The target is a haloacid dehalogenase-like hydrolase from Flavobacteriaceae, or possibly one domain of it. The site is a mostly helical surface of hydrophobic side chains, with some basic residues among them.

Target sequence: MKKRVLVVDLDGTLFTINTFHYFIKYLIIYSIKNFKFILLFKLCLAIASRLFATHAKMKYFILKLLKNRVDIDYENFITTIAVKKRYIPEVYDKNFDIKILATGAPSCYANVIAKNEQFNICLGTDFPNSTFDPLFENMKAVKKENVMNCLKVENINEIDTLITDHIDDLPLIKLAKRNIIVEPNEELISILKQNSIFFEVIP

The starting design, an 80-residue minibinder: MPLSVEERLAEDPAFRRIFEGFRGLGISPEELLENIRELREYRRRYERGEVDLSPEARAALDFVIRLFVALYELYKEEQQ

Folding the sequences together gives this model.
Amino acid sequence: MKKRVLVVDLDGTLFTINTFHYFIKYLIIYSIKNFKFILLFKLCLAIASRLFATHAKMKYFILKLLKNRVDIDYENFITTIAVKKRYIPEVYDKNFDIKILATGAPSCYANVIAKNEQFNICLGTDFPNSTFDPLFENMKAVKKENVMNCLKVENINEIDTLITDHIDDLPLIKLAKRNIIVEPNEELISILKQNSIFFEVIP
Amino acid sequence: MPLSVEERLAEDPAFRRIFEGFRGLGISPEELLENIRELREYRRRYERGEVDLSPEARAALDFVIRLFVALYELYKEEQQ
């Protein structure tokens, strides 16, 4: 029997917000409340690095700061944003054999979301093990490759359903049998039509 | 009255780009003001000898207070 795979994006899809921006705000408040002023200072430097660095590099700096810490309560963070979760019926559809949360968001808290929503697999942006690499984030073509490599391990060659909100997932959109697009703008709709891609909308 | 260090920073084009980074994260002026008040209260406790800080932590505290005040001044300027 053919295994049915669901892939769901996190930011703007499963959650209505950019969870990483909320996470940075959470870390600032945590640092103030717990008197972690050296951490607070370094968080501010990471944000200020946007003067000359990309969002990807800022995320790398922040994840590097957190890599060896044991005091960050990721479950508590997820509790603070729980009201921002969108109800998506397909996430609870028992006809899917494998459910994958695939996101550019940090794995450290994305794994908590995946556990709470009973995803089988979570593919996020891991803590860095090396110097910054432009392909550090689990986004775009990197996200597509990681999903397909994960499916190869399961001897699966297709995605039954993809749920996303953003053109960055076009590489995955092109591979999915069924695409559900959350609150698409006119530009995204136009691009999907130009590529002859069938899609459904969540408004 | 002469411009404070924070007010002079608010006029710096490079600092304005830093400010846009903080604003882009959704840090509101109200949140920033509350953070400043809390940090200043902790600094007063340290000055009274009620808490202790390493030299590095004290320097970090002072730096962040100055930074947040300068960011807050930019929010005030935009409201004018």
């Amino acid at each position: 029997m053919k295994k049915r795979v669901l892939v769901v994006d996190l930011d703007g899809t499963l959650f209505t917000i950019n969870t990483f921006h909320y996470f940075i705000k959470y870390l600032i408040i945590y640092s103030i409340k717990n008197f972690k002023f050296i951490l607070l200072f370094k968080l501010c430097l990471a944000i200020a690095s946007r003067l000359f660095a990309t969002h990807a590099k800022m995320k790398y700096f922040i994840l590097k700061l957190l890599k060896n810490r044991v005091d960050i309560d990721y479950e508590n963070f997820i509790t603070t944003i729980a009201v921002k979760k969108r109800y998506i019926p397909e996430v609870y559809d028992k006809n899917f054999d494998i459910k994958i949360l695939a996101t550019g968001a940090p794995s450290c808290y994305a794994n908590v979301i995946a556990k709470n929503e009973q995803f089988n697999i979570c593919l996020g942006t891991d803590f860095p093990n090396s110097t910054f690499d432009p392909l550090f984030e689990n986004m775009k073509a990197v996200k597509k490759e990681n999903v397909m490599n994960c499916l190869k391990v399961e001897n699966i060659n297709e995605i039954d359903t993809l749920i996303t909100d953003h053109i960055d997932d076009l590489p995955l959109i092109k591979l999915a049998k069924r695409n559900i697009i959350v609150e698409p703008n006119e530009e995204l709709i136009s691009i999907l039509k130009q590529n002859s891609i069938f899609f459904e909308v969540i408004p | 009255m002469p411009l404070s260090v924070e007010e002079r920073l608010a006029e710096d084009p490079a600092f304005r780009r830093i400010f846009e980074g903080f604003r882009g994260l959704g840090i509101s002026p109200e949140e920033l003001l509350e953070n400043i008040r809390e940090l200043r209260e902790y600094r007063r406790r340290y000055e009274r000898g009620e808490v202790d800080l390493s030299p590095e932590a004290r320097a970090a505290l002072d730096f962040v207070i100055r930074l947040f005040v300068a960011l807050y001044e930019l929010y005030k300027e935009e409201q004018q």

All structures and binding outcomes here are computed, and none comes from an experiment. Each step makes substitutions in the incumbent, the best binder so far, and is judged against it. Substituted residues always belong to the binder.

## Step 1

Ala14 touches target Leu51, Tyr42 touches target Phe35 and Phe37, and Ala60 sits against target Phe37, Ile38 and Phe41. Is Ala14→Phe + Tyr42→Arg + Ala60→Pro predicted to make this binder stickier?

No, far less sticky. Phe14 meets target Leu45 and Ala48 instead, while Arg42 loses target Phe37 and Pro60 loses target Ile38. Proline may distort the binder's fourth helix, but its effect is not isolated.

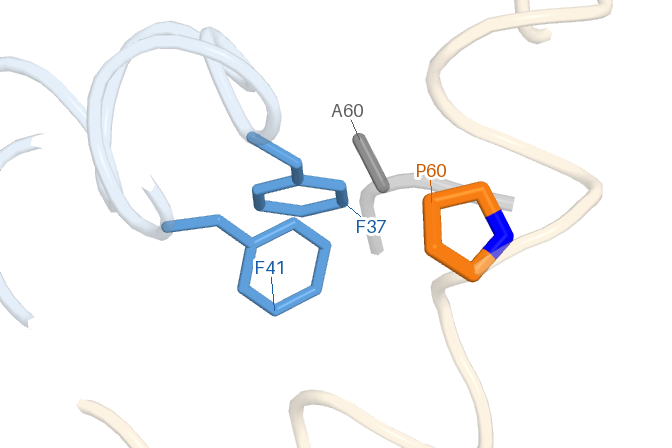
Ala60→Pro near target Phe37 and Phe41, with the old binder laid onto the new pose (old side chain gray, new orange, target residues blue). These views use one predicted model apiece and draw its polar contacts as dashes; the description keeps to bonds found in a majority of the models.

## Step 2

Ala14 and Ala60 sit as before; Phe22 contacts target Cys44 and Ile47, and Val64 contacts target Leu40 and Phe41. Does Ala14→Gln + Phe22→Val + Ala60→Gly + Val64→Ile weaken predicted binding?

Yes, greatly. No reliable bound arrangement emerges. Losing an aromatic ring and putting flexible glycine in a helix could both contribute.

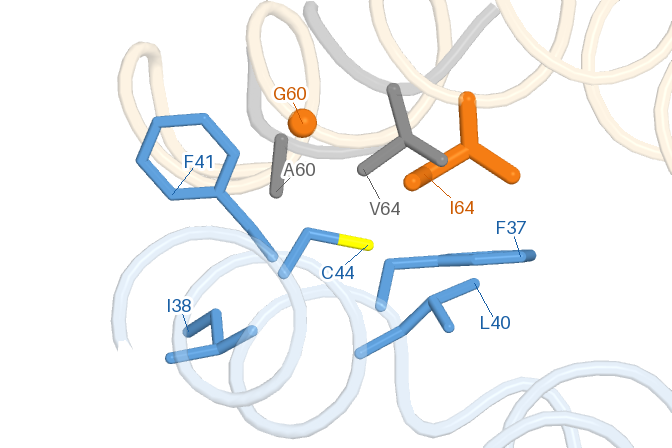
Val64→Ile and Ala60→Gly with target Phe37, Ile38, Leu40, Phe41 and Cys44.

## Step 3

Gly26, in a loop, makes a backbone hydrogen bond to target Lys25. What is the expected affinity change for Gly26→Pro?

A large decrease. The binder can no longer be placed with confidence. Proline restricts the backbone, which may not suit the loop in this particular sequence.

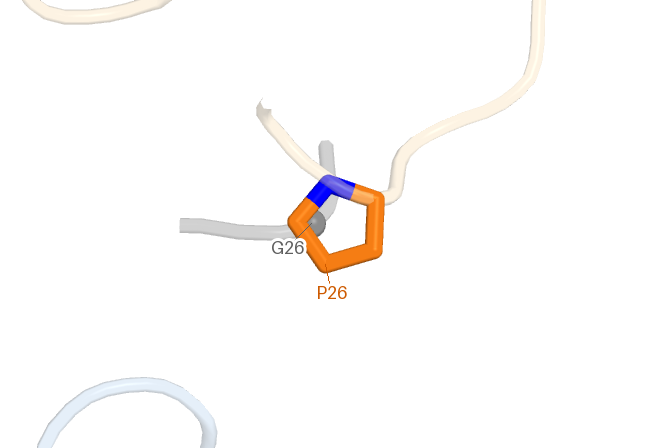
Gly26→Pro laid onto the earlier pose, with no target residue near enough to draw.

## Step 4

Ile18, in the second helix, rests against target Ala48 and Leu51. What impact does Ile18→Val have on modelled binding strength?

It decreases sharply, and the binder's position becomes uncertain. Valine is only one carbon smaller, which suggests that isoleucine's extra reach matters on this hydrophobic patch.

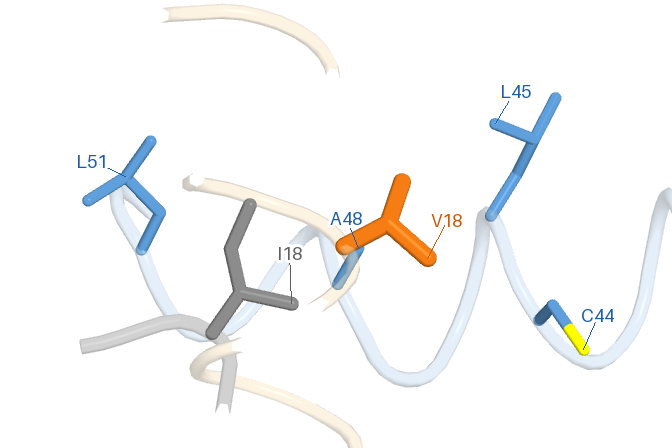
Ile18→Val laid onto the earlier pose, with target Cys44, Leu45, Ala48 and Leu51.

## Step 5

Loop residue Leu25 nestles among target His21, Ile24 and Ile47. In which predicted bin does Leu25→Trp belong: stronger binder, weaker binder or no change?

Weaker binder, by a wide margin. No convincing complex forms in the model, perhaps because tryptophan's double ring is too large for the space leucine fills.

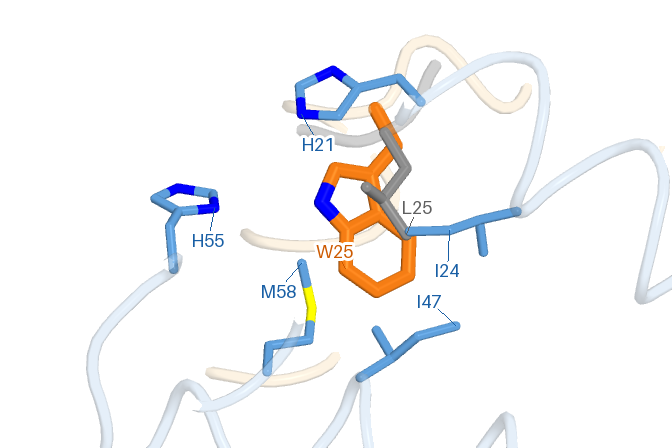
Leu25→Trp laid onto the earlier pose, with target His21, Ile24, Ile47, His55 and Met58.

## Step 6

Gly24 grazes target His21, Asn35 touches target Ile32, and Ala60 meets target Phe37, Ile38 and Phe41. Is Gly24→Glu + Asn35→Phe + Ala60→Ser predicted to give a weaker or stronger partner?

Stronger, it appears, and it becomes the incumbent. Glu24 makes a backbone hydrogen bond to target His21, Phe35 spreads over target Ile28, Ile29 and Ile32, and Ser60 keeps both target phenylalanines. Covering the isoleucines with a hydrophobic ring plausibly helps, though the three substitutions share the credit.

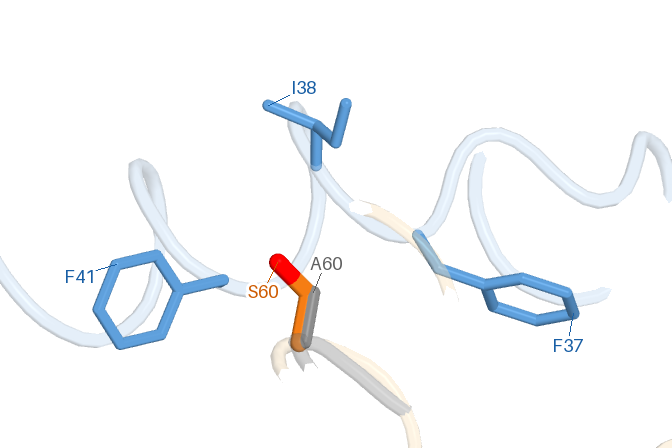
Ala60→Ser with target Phe37, Ile38 and Phe41.

## Step 7

Glu24 hydrogen-bonds to target His21, Leu53 touches target Phe37, and Ser60 meets target Phe37 and Phe41. Does Glu24→Leu + Leu53→Ser + Ser60→Phe make the modelled binder stickier?

No, much less sticky. There is no trustworthy pose to inspect. Ser53 may give up hydrophobic contact, and Phe60 may crowd the target's rings.

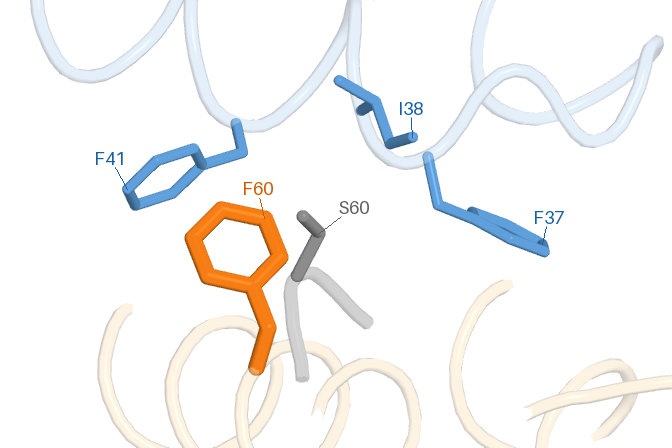
Ser60→Phe laid onto the earlier pose, with target Phe37, Ile38 and Phe41.

## Step 8

Leu61, in the fourth helix, leans on target Phe37. Is Leu61→Phe expected to weaken binding?

Yes, it is. Phe61 keeps that contact, and binder Glu24 gains a salt bridge to target Arg50. However, binder Gly26, Leu39 and Ser60 lose their respective links to target Lys25, Leu40 and Phe37. The larger ring may nudge the interface out of register.

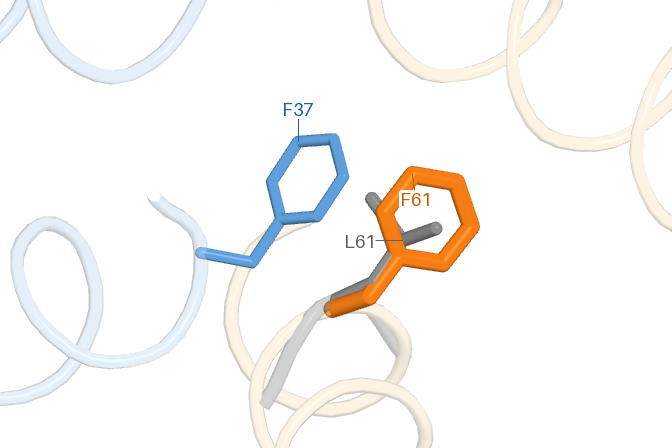
Leu61→Phe beside target Phe37.

## Step 9

Gly26 still makes its backbone hydrogen bond to target Lys25. What is the expected affinity change for Gly26→Pro in the present incumbent?

An increase, and the substitution is carried forward. Pro26 keeps the bond and lies against target His21, Tyr22 and Lys25. The opposite result in step 3 came without Glu24, Phe35 and Ser60 in the binder, so one or more of these presumably positions the loop to accommodate proline.

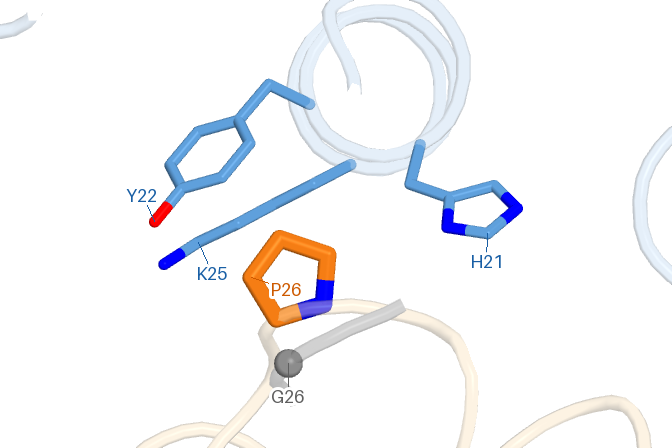
Gly26→Pro with target His21, Tyr22 and Lys25.

## Step 10

Gly21 just brushes target Ile47, Tyr42 contacts target Phe35 and Phe37, and Arg23 and Arg66 have no lasting target contact. How does Gly21→Tyr + Arg23→Lys + Tyr42→Arg + Arg66→Ile affect computed binding strength?

It increases, making this the incumbent. Tyr21 lies against target Arg50. Arg42 keeps both aromatic contacts and also reaches target Ile32, hydrogen-bonding to its backbone. Lys23 and Ile66 find no steady partner, and binder Phe22 loses target Cys44 and Ile47. The new contacts may outweigh the losses, but no substitution is isolated, and Arg42 also appeared in step 1's losing variant.

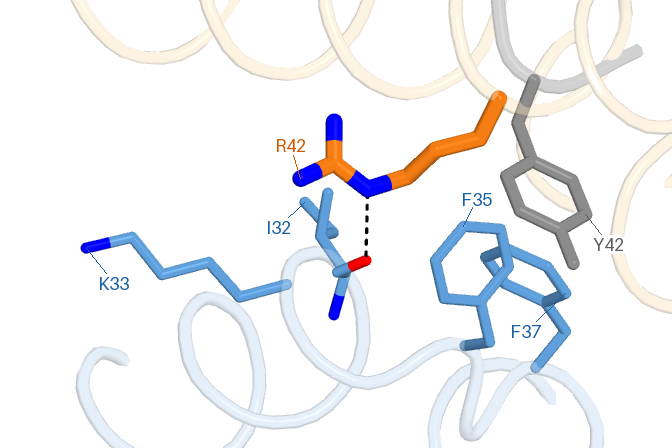
Tyr42→Arg with target Ile32, Lys33, Phe35 and Phe37.

## Step 11

Ile18 touches target Ala48 and Leu51, Leu25 touches target His21 and Ile24, and binder Phe35 covers target Ile28, Ile29 and Ile32. Where do the predictions sort Ile18→Val + Leu25→Phe + Phe35→Gln: stronger binder, weaker binder or no change?

Much weaker binder. The binder shifts, bringing Val18 to target Cys44 and Phe25 to target Lys25, Ile28 and Ile29. Gln35 touches target Ile32 and Phe35, hydrogen-bonding to the former's backbone. Reshaping three hydrophobic anchors together probably undoes the original fit.

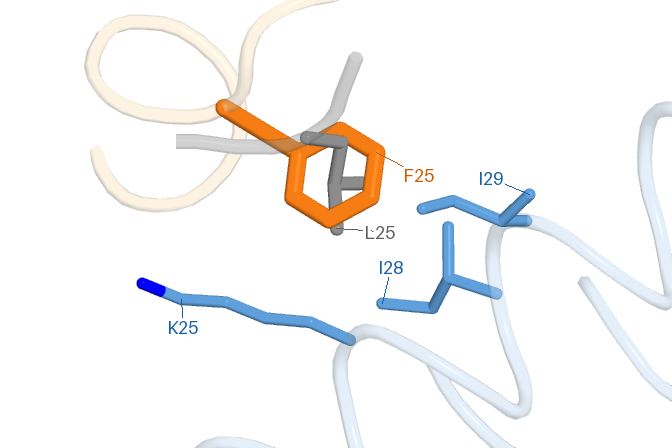
Leu25→Phe with target Lys25, Ile28 and Ile29, the old binder laid onto the new pose.

## Step 12

Leu39, in the third helix, contacts target Ile32 and Phe37. Is the Leu39→Tyr variant modelled as a weaker or stronger partner?

Far weaker, it appears. Tyr39 adds target Leu40, but binder Arg17 and Arg42 lose hydrogen bonds to the target backbone, and binder Glu24 loses a salt bridge to target Arg50. A bulky ring with a polar tip may fit this hydrophobic spot poorly.

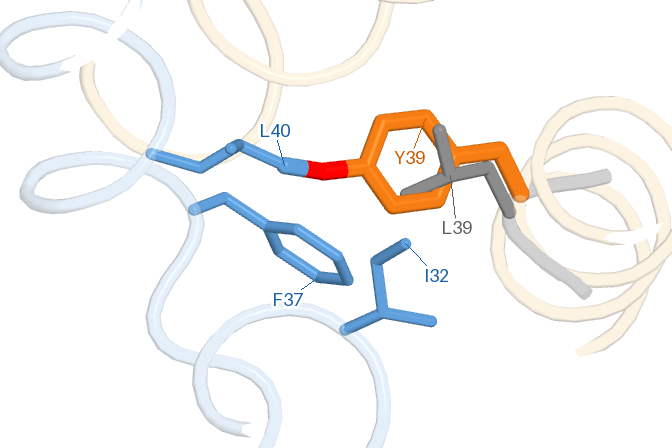
Leu39→Tyr with target Ile32, Phe37 and Leu40.

## Step 13

Ile27 touches target Lys25, Glu56 and Ala57 touch target Ile38, and Ser60 faces target Phe37 and Phe41. Is Ile27→Trp + Glu56→Tyr + Ala57→Phe + Ser60→Gln expected to make the binder stickier?

No, far less sticky. The model settles on no dependable placement. All four side chains grow, so crowding is a reasonable guess.

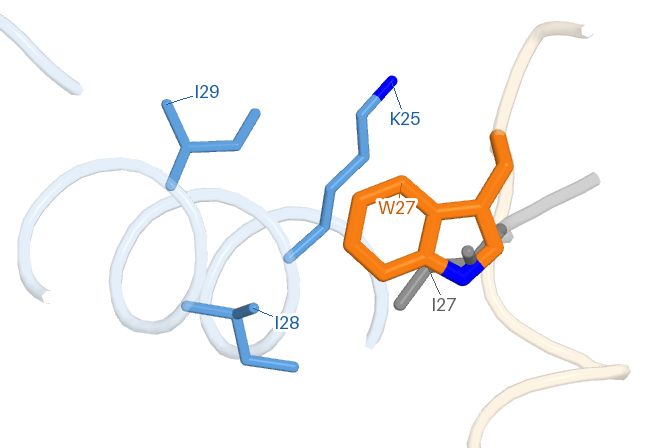
Ile27→Trp with target Lys25, Ile28 and Ile29.

## Step 14

Ala14 touches target Leu51, Leu25 touches target His21 and Ile24, Glu31 pairs with target Lys25, and Arg42 engages target Ile32, Phe35 and Phe37. Does Ala14→Pro + Leu25→Gln + Glu31→Phe + Arg42→Gln weaken computed binding?

Yes, severely, leaving the bound geometry unresolved. A proline within a helix, a polar replacement for leucine and the removal of a charge pair are all possible causes.

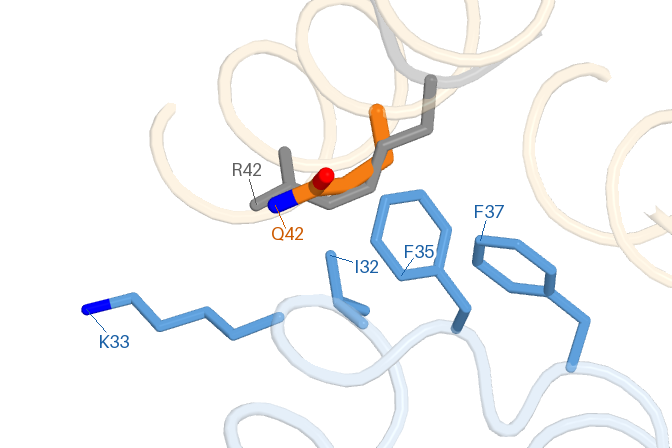
Arg42→Gln with target Ile32, Lys33, Phe35 and Phe37.

## Step 15

Tyr21, in the second helix, rests on target Arg50. What is the expected affinity change for Tyr21→Phe?

None to speak of, so tyrosine stays. Phe21 makes the same contact, suggesting that the hydroxyl contributes little.

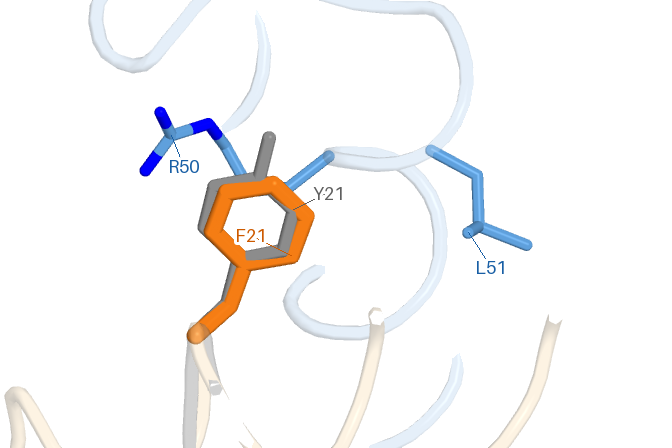
Tyr21→Phe with target Arg50 and Leu51.

## Step 16

Phe68, in the fourth helix, touches target Ile28 and Cys44. What impact does Phe68→Tyr have on predicted binding strength?

It is essentially unaffected, and the incumbent stands. Tyr68 keeps target Cys44 but loses Ile28, while binder Leu39 gains target Leu40. These small changes may offset each other.

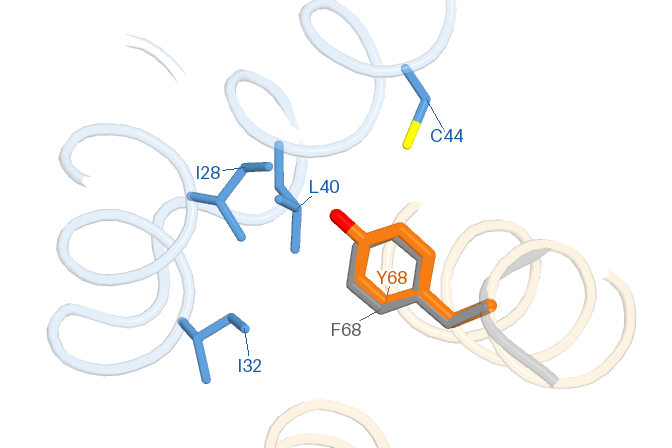
Phe68→Tyr with target Ile28, Ile32, Leu40 and Cys44.

## Step 17

Met1 has no persistent target contact, Glu38 skims target Ile32, Arg42 engages target Ile32, Phe35 and Phe37, and Phe63 touches target Phe41. Which predicted bin fits Met1→Ser + Glu38→Thr + Arg42→Ile + Phe63→Ala: stronger binder, weaker binder or no change?

No change, so none is kept. Thr38 contacts target Ile32, Ile42 retains target Phe35 and Phe37 without arginine's hydrogen bond, and Ala63 still reaches target Phe41. That bond and the Phe63 ring seem dispensable, at least in this combination.

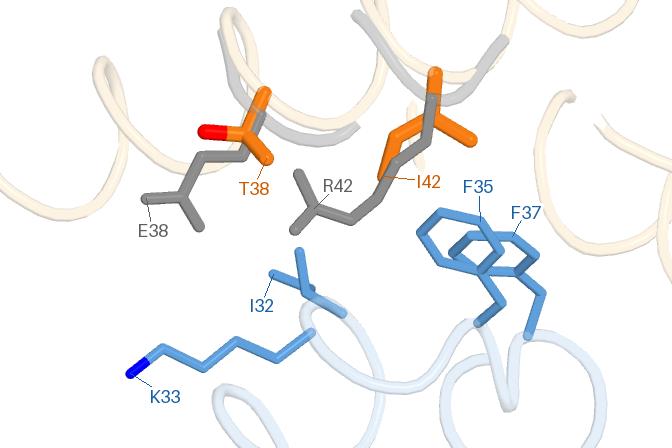
Arg42→Ile and Glu38→Thr with target Ile32, Lys33, Phe35 and Phe37.

## Step 18

Glu31 forms a salt bridge with target Lys25, Glu38 grazes target Ile32, Val51 touches target Phe35, and Glu56 touches target Ile38. Is Glu31→Gln + Glu38→Asp + Val51→Ile + Glu56→Met predicted to give a weaker or stronger partner?

Apparently neither, and the incumbent remains. Gln31 hydrogen-bonds to target Lys25, and the other three keep their partners. A neutral hydrogen bond may be enough to replace the salt bridge here.

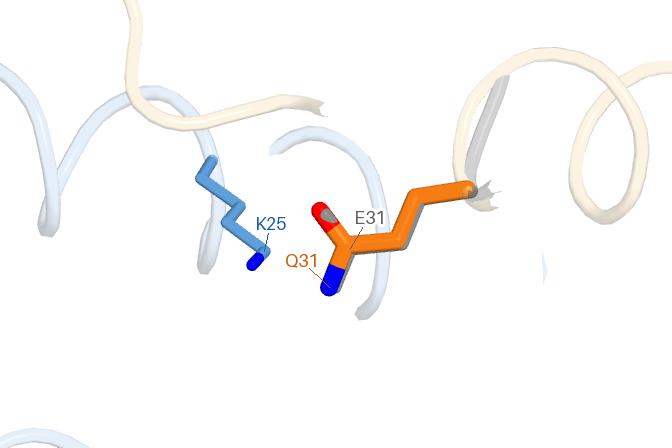
Glu31→Gln beside target Lys25.

## What the target wants

The best design is the one from step 10, predicted to bind far better than the start. It carries Gly21→Tyr + Arg23→Lys + Gly24→Glu + Gly26→Pro + Asn35→Phe + Tyr42→Arg + Ala60→Ser + Arg66→Ile.

Final sequence: MPLSVEERLAEDPAFRRIFEYFKELPISPEELLEFIRELRERRRRYERGEVDLSPEARASLDFVIILFVALYELYKEEQQ

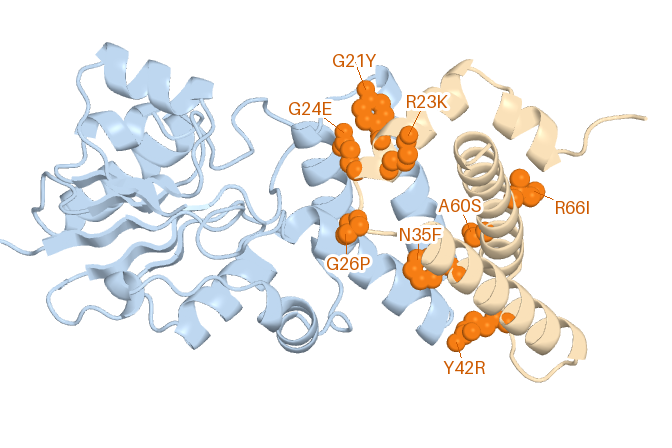
The final complex, with the target pale blue, the binder pale orange and side chains that differ from the start as orange spheres.

The predictions favor closely fitted hydrophobic side chains along the target's helical surface. Binder Ile18, Leu25, Leu39 and Leu61 appear to carry the interface: shortening the first, or giving any of the others an aromatic ring, lowers predicted binding. Evidence from combined substitutions supports phenylalanine at 35 over the target's isoleucines, an aromatic ring at 21 against target Arg50, and a small residue such as serine or alanine at 60 beside target Phe37 and Phe41.

Elsewhere the modelled binder has more freedom. Position 31 accepts glutamate or glutamine facing target Lys25, 42 accepts arginine or isoleucine, and 68 accepts phenylalanine or tyrosine, in the combinations tried. Proline at 26 is favored only in the background containing binder Glu24, Phe35 and Ser60. The predictions argue against adding bulk where the fit is already snug and, more tentatively, against placing proline or glycine in the contacting helices.